# Substitutions in a minibinder against a Bacteroidota RNA-binding protein

The target was an RNA-binding protein from Bacteroidota.

Target sequence: MRRSNTRSISEVIKEYVEAFKLKGKLGEVKVINGWSDVVGEKIAARTLEIKIFNRKLYVKIQSSIIRQELFMIRTELVKRLNEKAGDNVIDDLAFF

Starting binder sequence: MTIKELIRRLREGLREADEVRRAASGASGNGGFIVDPEARRKLRPIVRRLSRLWAELERALAEQ

Folding the sequences together gives this model.
Amino acid sequence: MRRSNTRSISEVIKEYVEAFKLKGKLGEVKVINGWSDVVGEKIAARTLEIKIFNRKLYVKIQSSIIRQELFMIRTELVKRLNEKAGDNVIDDLAFF
Amino acid sequence: MTIKELIRRLREGLREADEVRRAASGASGNGGFIVDPEARRKLRPIVRRLSRLWAELERALAEQ
């Protein structure tokens, strides 16, 4: 026997859609905010720009040596950034 | 707290975080908030609050 429900199925679906959008935005905030925690203060100080587009993290790094080091470990960086965010936010990391 | 109110507070907190990042990114480019200790200090509690609100929303959605 179903209980009386004052909310329509349409209203519940709209809430799930809104929550999905907020989850995405929150994940991106957590990934970007977590960058310094994952790479450490020294590397963070060389970060000139950081942004996410189409599930890819783009990072502008001042030093070519640091870019090379980070590129070598990029799979681990993606894993740790997603862990920090608590969600599968990005699937790749690129430098520009 | 209701689902509608949780969604509203999450949106507000996300706007606050975006504003902190934008304010810090001026002269230093889009990554300026990363190297700005004051911006990082401001962002930390906002992200913590957002995480708590999200956990509450996730639970509330599962219960309806």

All structures and binding outcomes described here were computed by a model, and none was measured.

## Step 1: R48A

Our model estimated that R48A did not appreciably change binding. R48, on the binder's second helix, had no stable contact with the target, and neither did the alanine. Its long, charged side chain therefore seemed dispensable for the interface. The starting design remained the baseline.

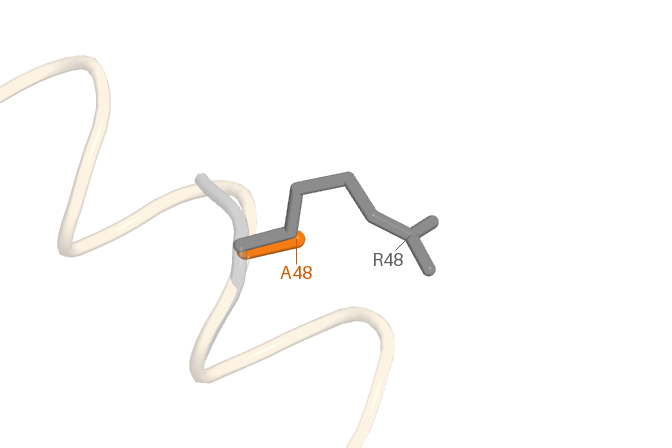
Binder substitution R48A, with the old side chain in gray and the new one in orange; target residues, blue in close-ups, are too distant to appear here. Each close-up shows one of several predicted models, with close polar atoms joined by dashes; the discussion ignores those that don't recur across predictions.

## Step 2: R21L+S51D

The way I read the prediction, R21L+S51D was a non-event for binding. On the binder's first helix, position 21 went from grazing target V29 to grazing target I32. On the second, the hydrogen bond from S51 to target K30 became a salt bridge from D51. Pairing charges costs them some of their hydration, which may be why the bridge brought no evident advantage. Neither substitution was kept.

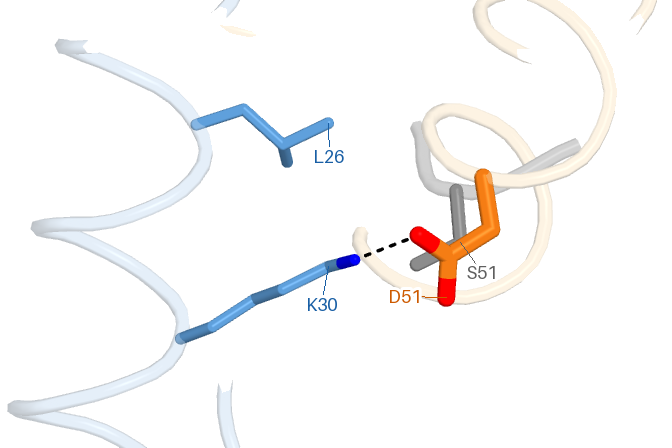
Binder substitution S51D with target L26 and K30.

## Step 3: R21I+V47D

As for R21I+V47D, the binder ended up with far worse predicted binding. Binder I21 rested against target I32, where R21 had only brushed target V29. On the second helix, V47 had leaned on target N33, whereas D47 formed a salt bridge with target K30. Despite these new contacts, placing a carboxylate where valine had packed may have been costly, although the two substitutions were not tested separately. The baseline stood.

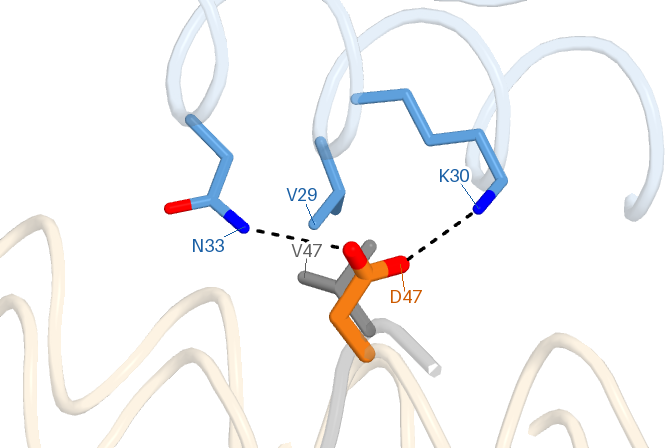
Binder substitution V47D with target V29, K30 and N33.

## Step 4: N30K+Q64D

Had N30K+Q64D been adopted, the target would have been held more weakly, according to the model. In the binder's central loop, N30 had lain against target E49, but lysine found no lasting partner. At the binder's C-terminus, Q64 had hydrogen-bonded to target R7 and touched target V12; aspartate formed a salt bridge with that arginine but lost the valine. Lost packing at either site could explain the result, and the pair was discarded.

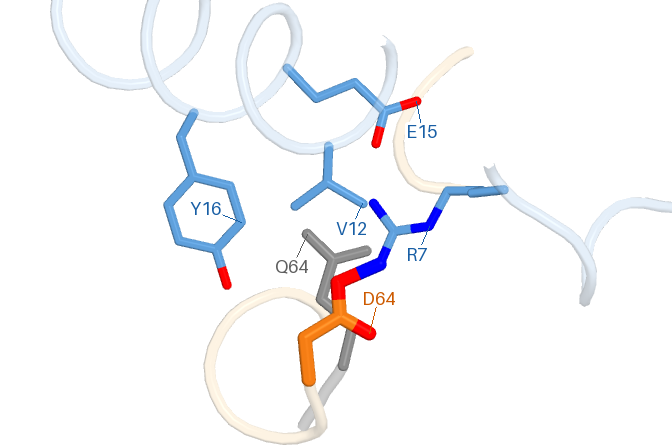
Binder substitution Q64D with target R7, V12, E15 and Y16.

## Step 5: L43Q

Our model estimated that L43Q boosted binding. On the binder's second helix, L43 had only skimmed target N33, and glutamine lightly touched both V29 and N33 of the target. Elsewhere, binder L14 gained contact with target L26, while binder V47 lost target N33. An amide plausibly suited the neighboring asparagine better than leucine did, but these contacts did not clearly explain the gain. The L43Q design became the baseline.

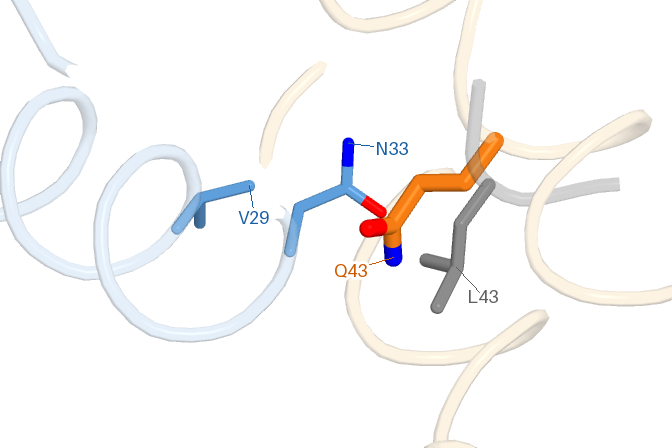
Binder substitution L43Q with target V29 and N33.

## Step 6: R11K+G29S

As I see it, R11K+G29S made little difference to predicted binding. Lysine at position 11 of the binder's first helix preserved the salt bridge with target E18, suggesting that either positive side chain could serve. In the binder's loop, G29 had made only glancing contact with target L48 and E49, and serine made none that persisted. The pair was not carried forward.

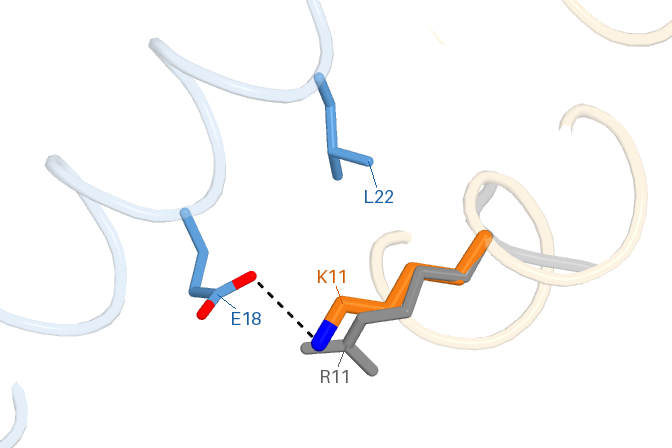
Binder substitution R11K with target E18 and L22.

## Step 7: L14Y+L61Y

With L14Y+L61Y, the design ended up binding far worse in the model. On the binder's first helix, Y14 retained leucine's contacts with target L22, K25 and L26 and added hydrogen bonding to the target backbone at L22 and L26. Near the end of the second helix, L61 had packed against target Y16 and made a backbone hydrogen bond to it; Y61 met target A19 instead.

The aromatic rings may have been too bulky for sites that accommodated leucine, though neither could be blamed alone. Extra hydrogen bonds did not rescue the design, and the baseline was retained.

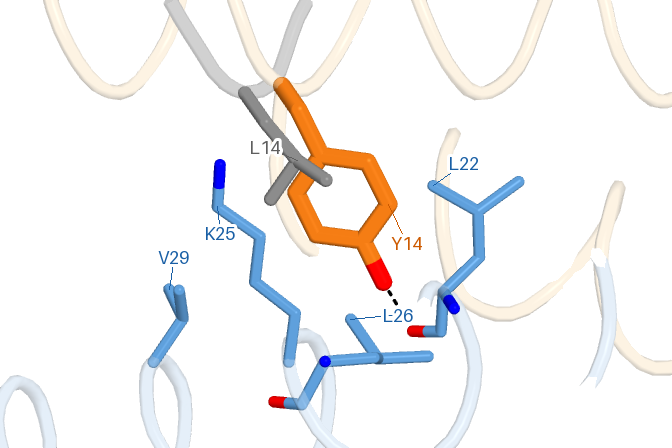
Binder substitution L14Y with target L22, K25, L26 and V29.

## Step 8: L14N+A17K

Had L14N+A17K been accepted, the expected hold on the target would have been far weaker. On the binder's first helix, L14 had nestled among target L22, K25 and L26, while A17 just reached target V29. The model could not place the variant reliably, so its new contacts were unknown. Bringing polar and charged groups to a largely hydrophobic patch was a plausible cause. Both substitutions were dropped.

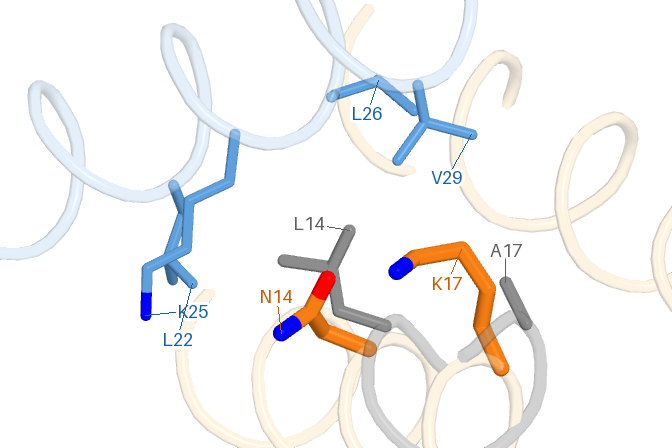
Binder substitutions L14N+A17K with target L22, K25, L26 and V29.

## Step 9: K4R

Our model estimated that K4R left binding about where it was. K4, early in the binder's first helix, had only a marginal contact with target E15, and arginine settled on no target residue. Nearby opposite charges evidently did not guarantee a useful salt bridge. The baseline kept its lysine.

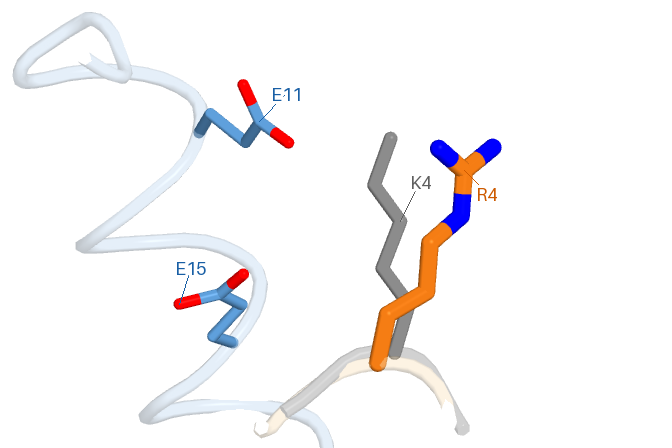
Binder substitution K4R with target E11 and E15.

## Step 10: I3L

The way I read the model, I3L was a large loss for binding. At the start of the binder's first helix, I3 had sat against target E15, whereas leucine merely brushed target R7 and E15. Binder L61 also lost its backbone hydrogen bond to target Y16. Since isoleucine and leucine differ only in branching, shape seemed to matter here, perhaps also for seating the neighboring helix. I3 was retained.

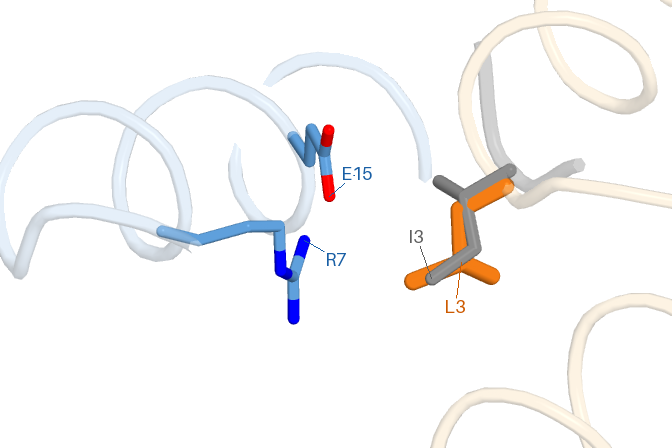
Binder substitution I3L with target R7 and E15.

## Step 11: L50I+L61I

As for L50I+L61I, predicted binding came out worse. Both positions lay on the binder's second helix. I50 maintained leucine's contact with target L26, but I61 gave up the packing and backbone hydrogen bond with target Y16 and scarcely reached target A19. A backbone hydrogen bond between binder G31 and target L48 also disappeared.

As in steps 7 and 10, a poorer outcome accompanied a disturbed contact with target Y16. That pointed toward binder position 61 without isolating it. The pair was rejected.

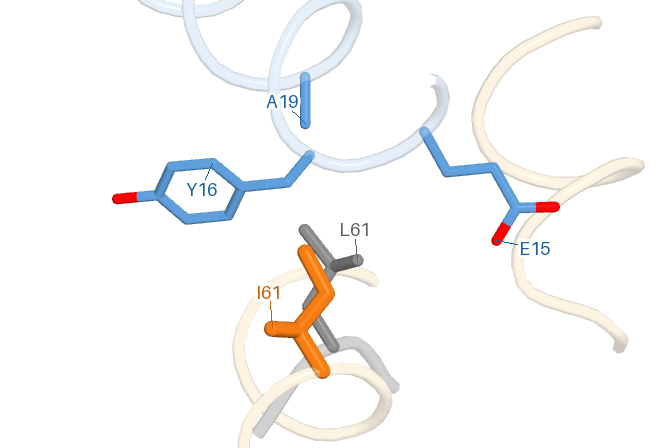
Binder substitution L61I with target E15, Y16 and A19.

## Step 12: I7A

Had I7A been adopted, the target would have been held about equally tightly, by the model's estimate. I7, on the binder's first helix, had contacted target E15, E18 and L22, while alanine only grazed the last of these. Binder R11 newly packed against target L22, which may have compensated for the smaller side chain. The baseline did not change.

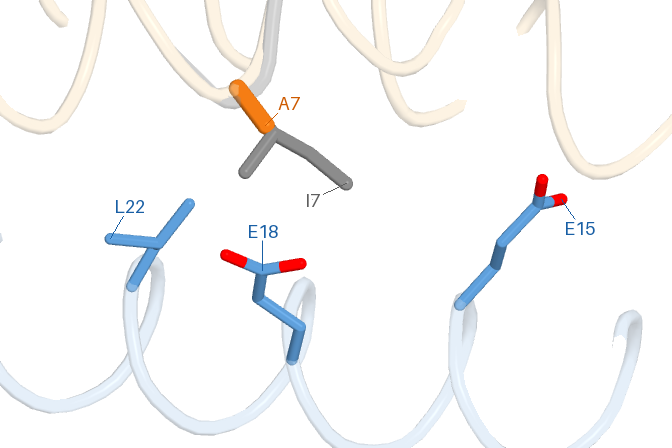
Binder substitution I7A with target E15, E18 and L22.

## Step 13: V47W+Q64F

Our model estimated that V47W+Q64F greatly diminished binding. In the baseline, V47 on the binder's second helix rested on target K30, and the terminal Q64 on target V12. No trustworthy arrangement of the complex emerged for the variant. The large rings may have crowded the interface, but there were no dependable contacts to confirm this or to say which mattered. Neither was kept.

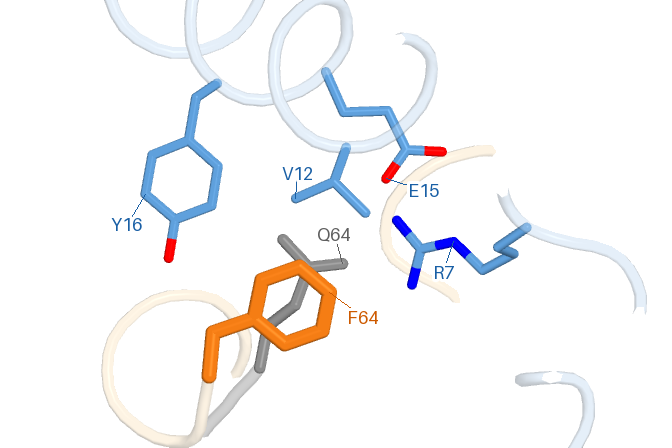
Binder substitution Q64F with target R7, V12, E15 and Y16.

## Step 14: K4L

To my eye, K4L was a non-event for predicted binding. Leucine at this first-helix position of the binder touched target E15 as faintly as lysine had. Together with step 9, this suggested a peripheral site where positive charge contributed little. The baseline still carried only L43Q.

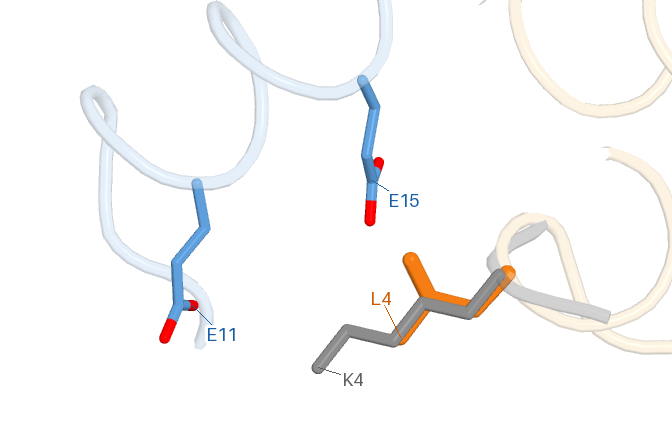
Binder substitution K4L with target E11 and E15.

## Step 15: I34Q+W54M

With I34Q+W54M, the binder ended up with better predicted binding. In its loop, I34 had lain against target W35, A44, T47 and I50. Glutamine kept the tryptophan contact and hydrogen-bonded to the target backbone at I32 and S36. On the binder's second helix, M54 preserved the contacts of W54 with target A19, K23 and L26 and also reached target L22.

Elsewhere, salt bridges formed from binder R40 to target D37 and from binder E58 to target K23, while binder G31 lost its backbone bond to target L48. The amide may have anchored the loop, and flexible methionine may have fitted the target helix better than a rigid ring. Both substitutions joined L43Q in the baseline.

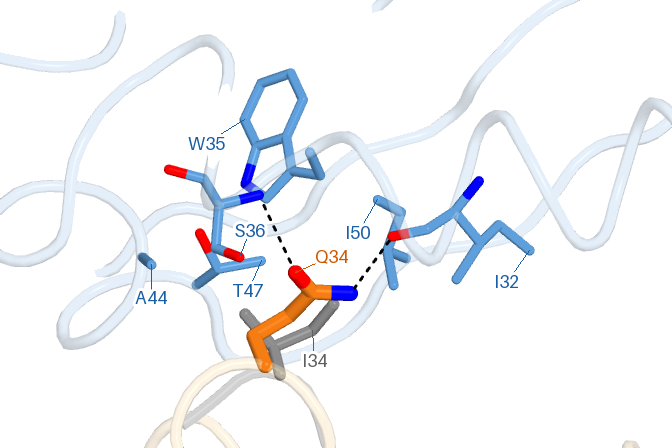
Binder substitution I34Q with target I32, W35, S36, A44, T47 and I50.

## Step 16: Q34L+A60P

Had Q34L+A60P been taken up, the modelled grip on the target would have been weaker. In the binder's loop, L34 touched target W35 and T47 and made a backbone hydrogen bond to target S36, but glutamine's bond to target I32 was gone. Binder position 60 had no steady partner before or after, although binder M54 lost contact with target A19.

Proline lacks the backbone NH that a helix uses for hydrogen bonding, so it may have distorted the second helix. The decline thus could not be assigned to the missing glutamine alone. The pair was set aside.

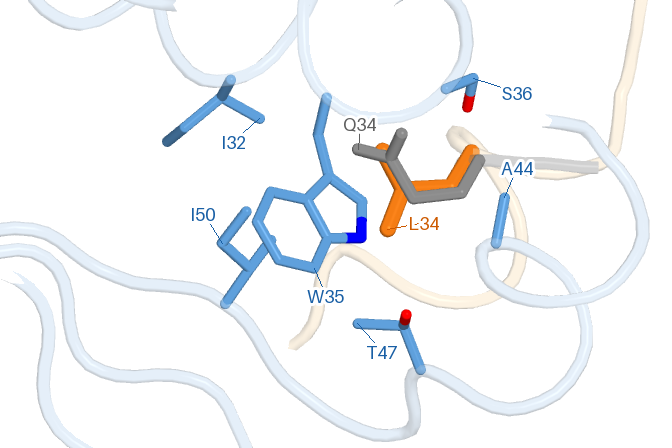
Binder substitution Q34L with target I32, W35, S36, A44, T47 and I50.

## The final design and what the predictions favor

The best design was that of step 15, carrying I34Q+L43Q+W54M. Its predicted binding was far better than that of the start, and its interface was modelled with confidence.

Final binder sequence: MTIKELIRRLREGLREADEVRRAASGASGNGGFQVDPEARRKQRPIVRRLSRLMAELERALAEQ

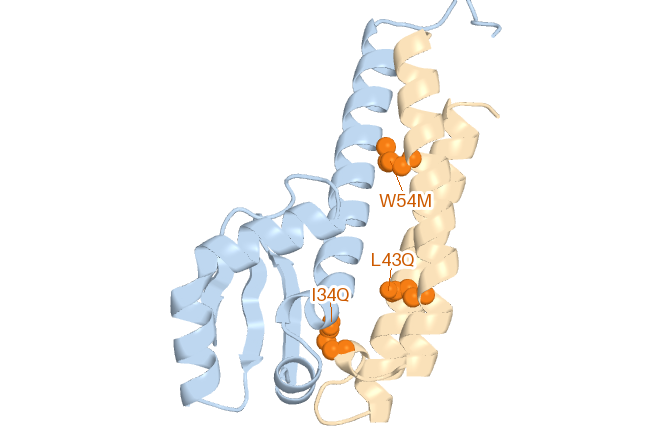
The whole final complex, with the target in pale blue, the binder in pale orange and the side chains of I34Q+L43Q+W54M as orange spheres.

The predictions favored medium-sized hydrophobic side chains against the target helix around L22 and L26, supplied by binder L10, L14, L50 and M54. They also favored isoleucine at binder position 3, against target E15, and leucine at 61, against target Y16. Binder positions 4, 7 and 48 tolerated the replacements tried.

Around this core, the preferred design used neutral amides: binder Q34 bonded to the target backbone, and binder Q43 hydrogen-bonded to target N33 in the final complex. Complementary charges accompanied them, with arginine or lysine at binder position 11 facing target E18, binder R40 facing target D37, and binder E58 facing target K23.

The predictions disfavored leucine at binder position 3. They also went against designs with tyrosine or asparagine at 14, aspartate or tryptophan at 47, tyrosine or isoleucine at 61, aspartate or phenylalanine at 64, or proline at 60, although each of these came with a second substitution. Overall, they favored preserving close hydrophobic fit and adding polar contacts around it, since a new salt bridge or hydrogen bond did not by itself ensure better predicted binding.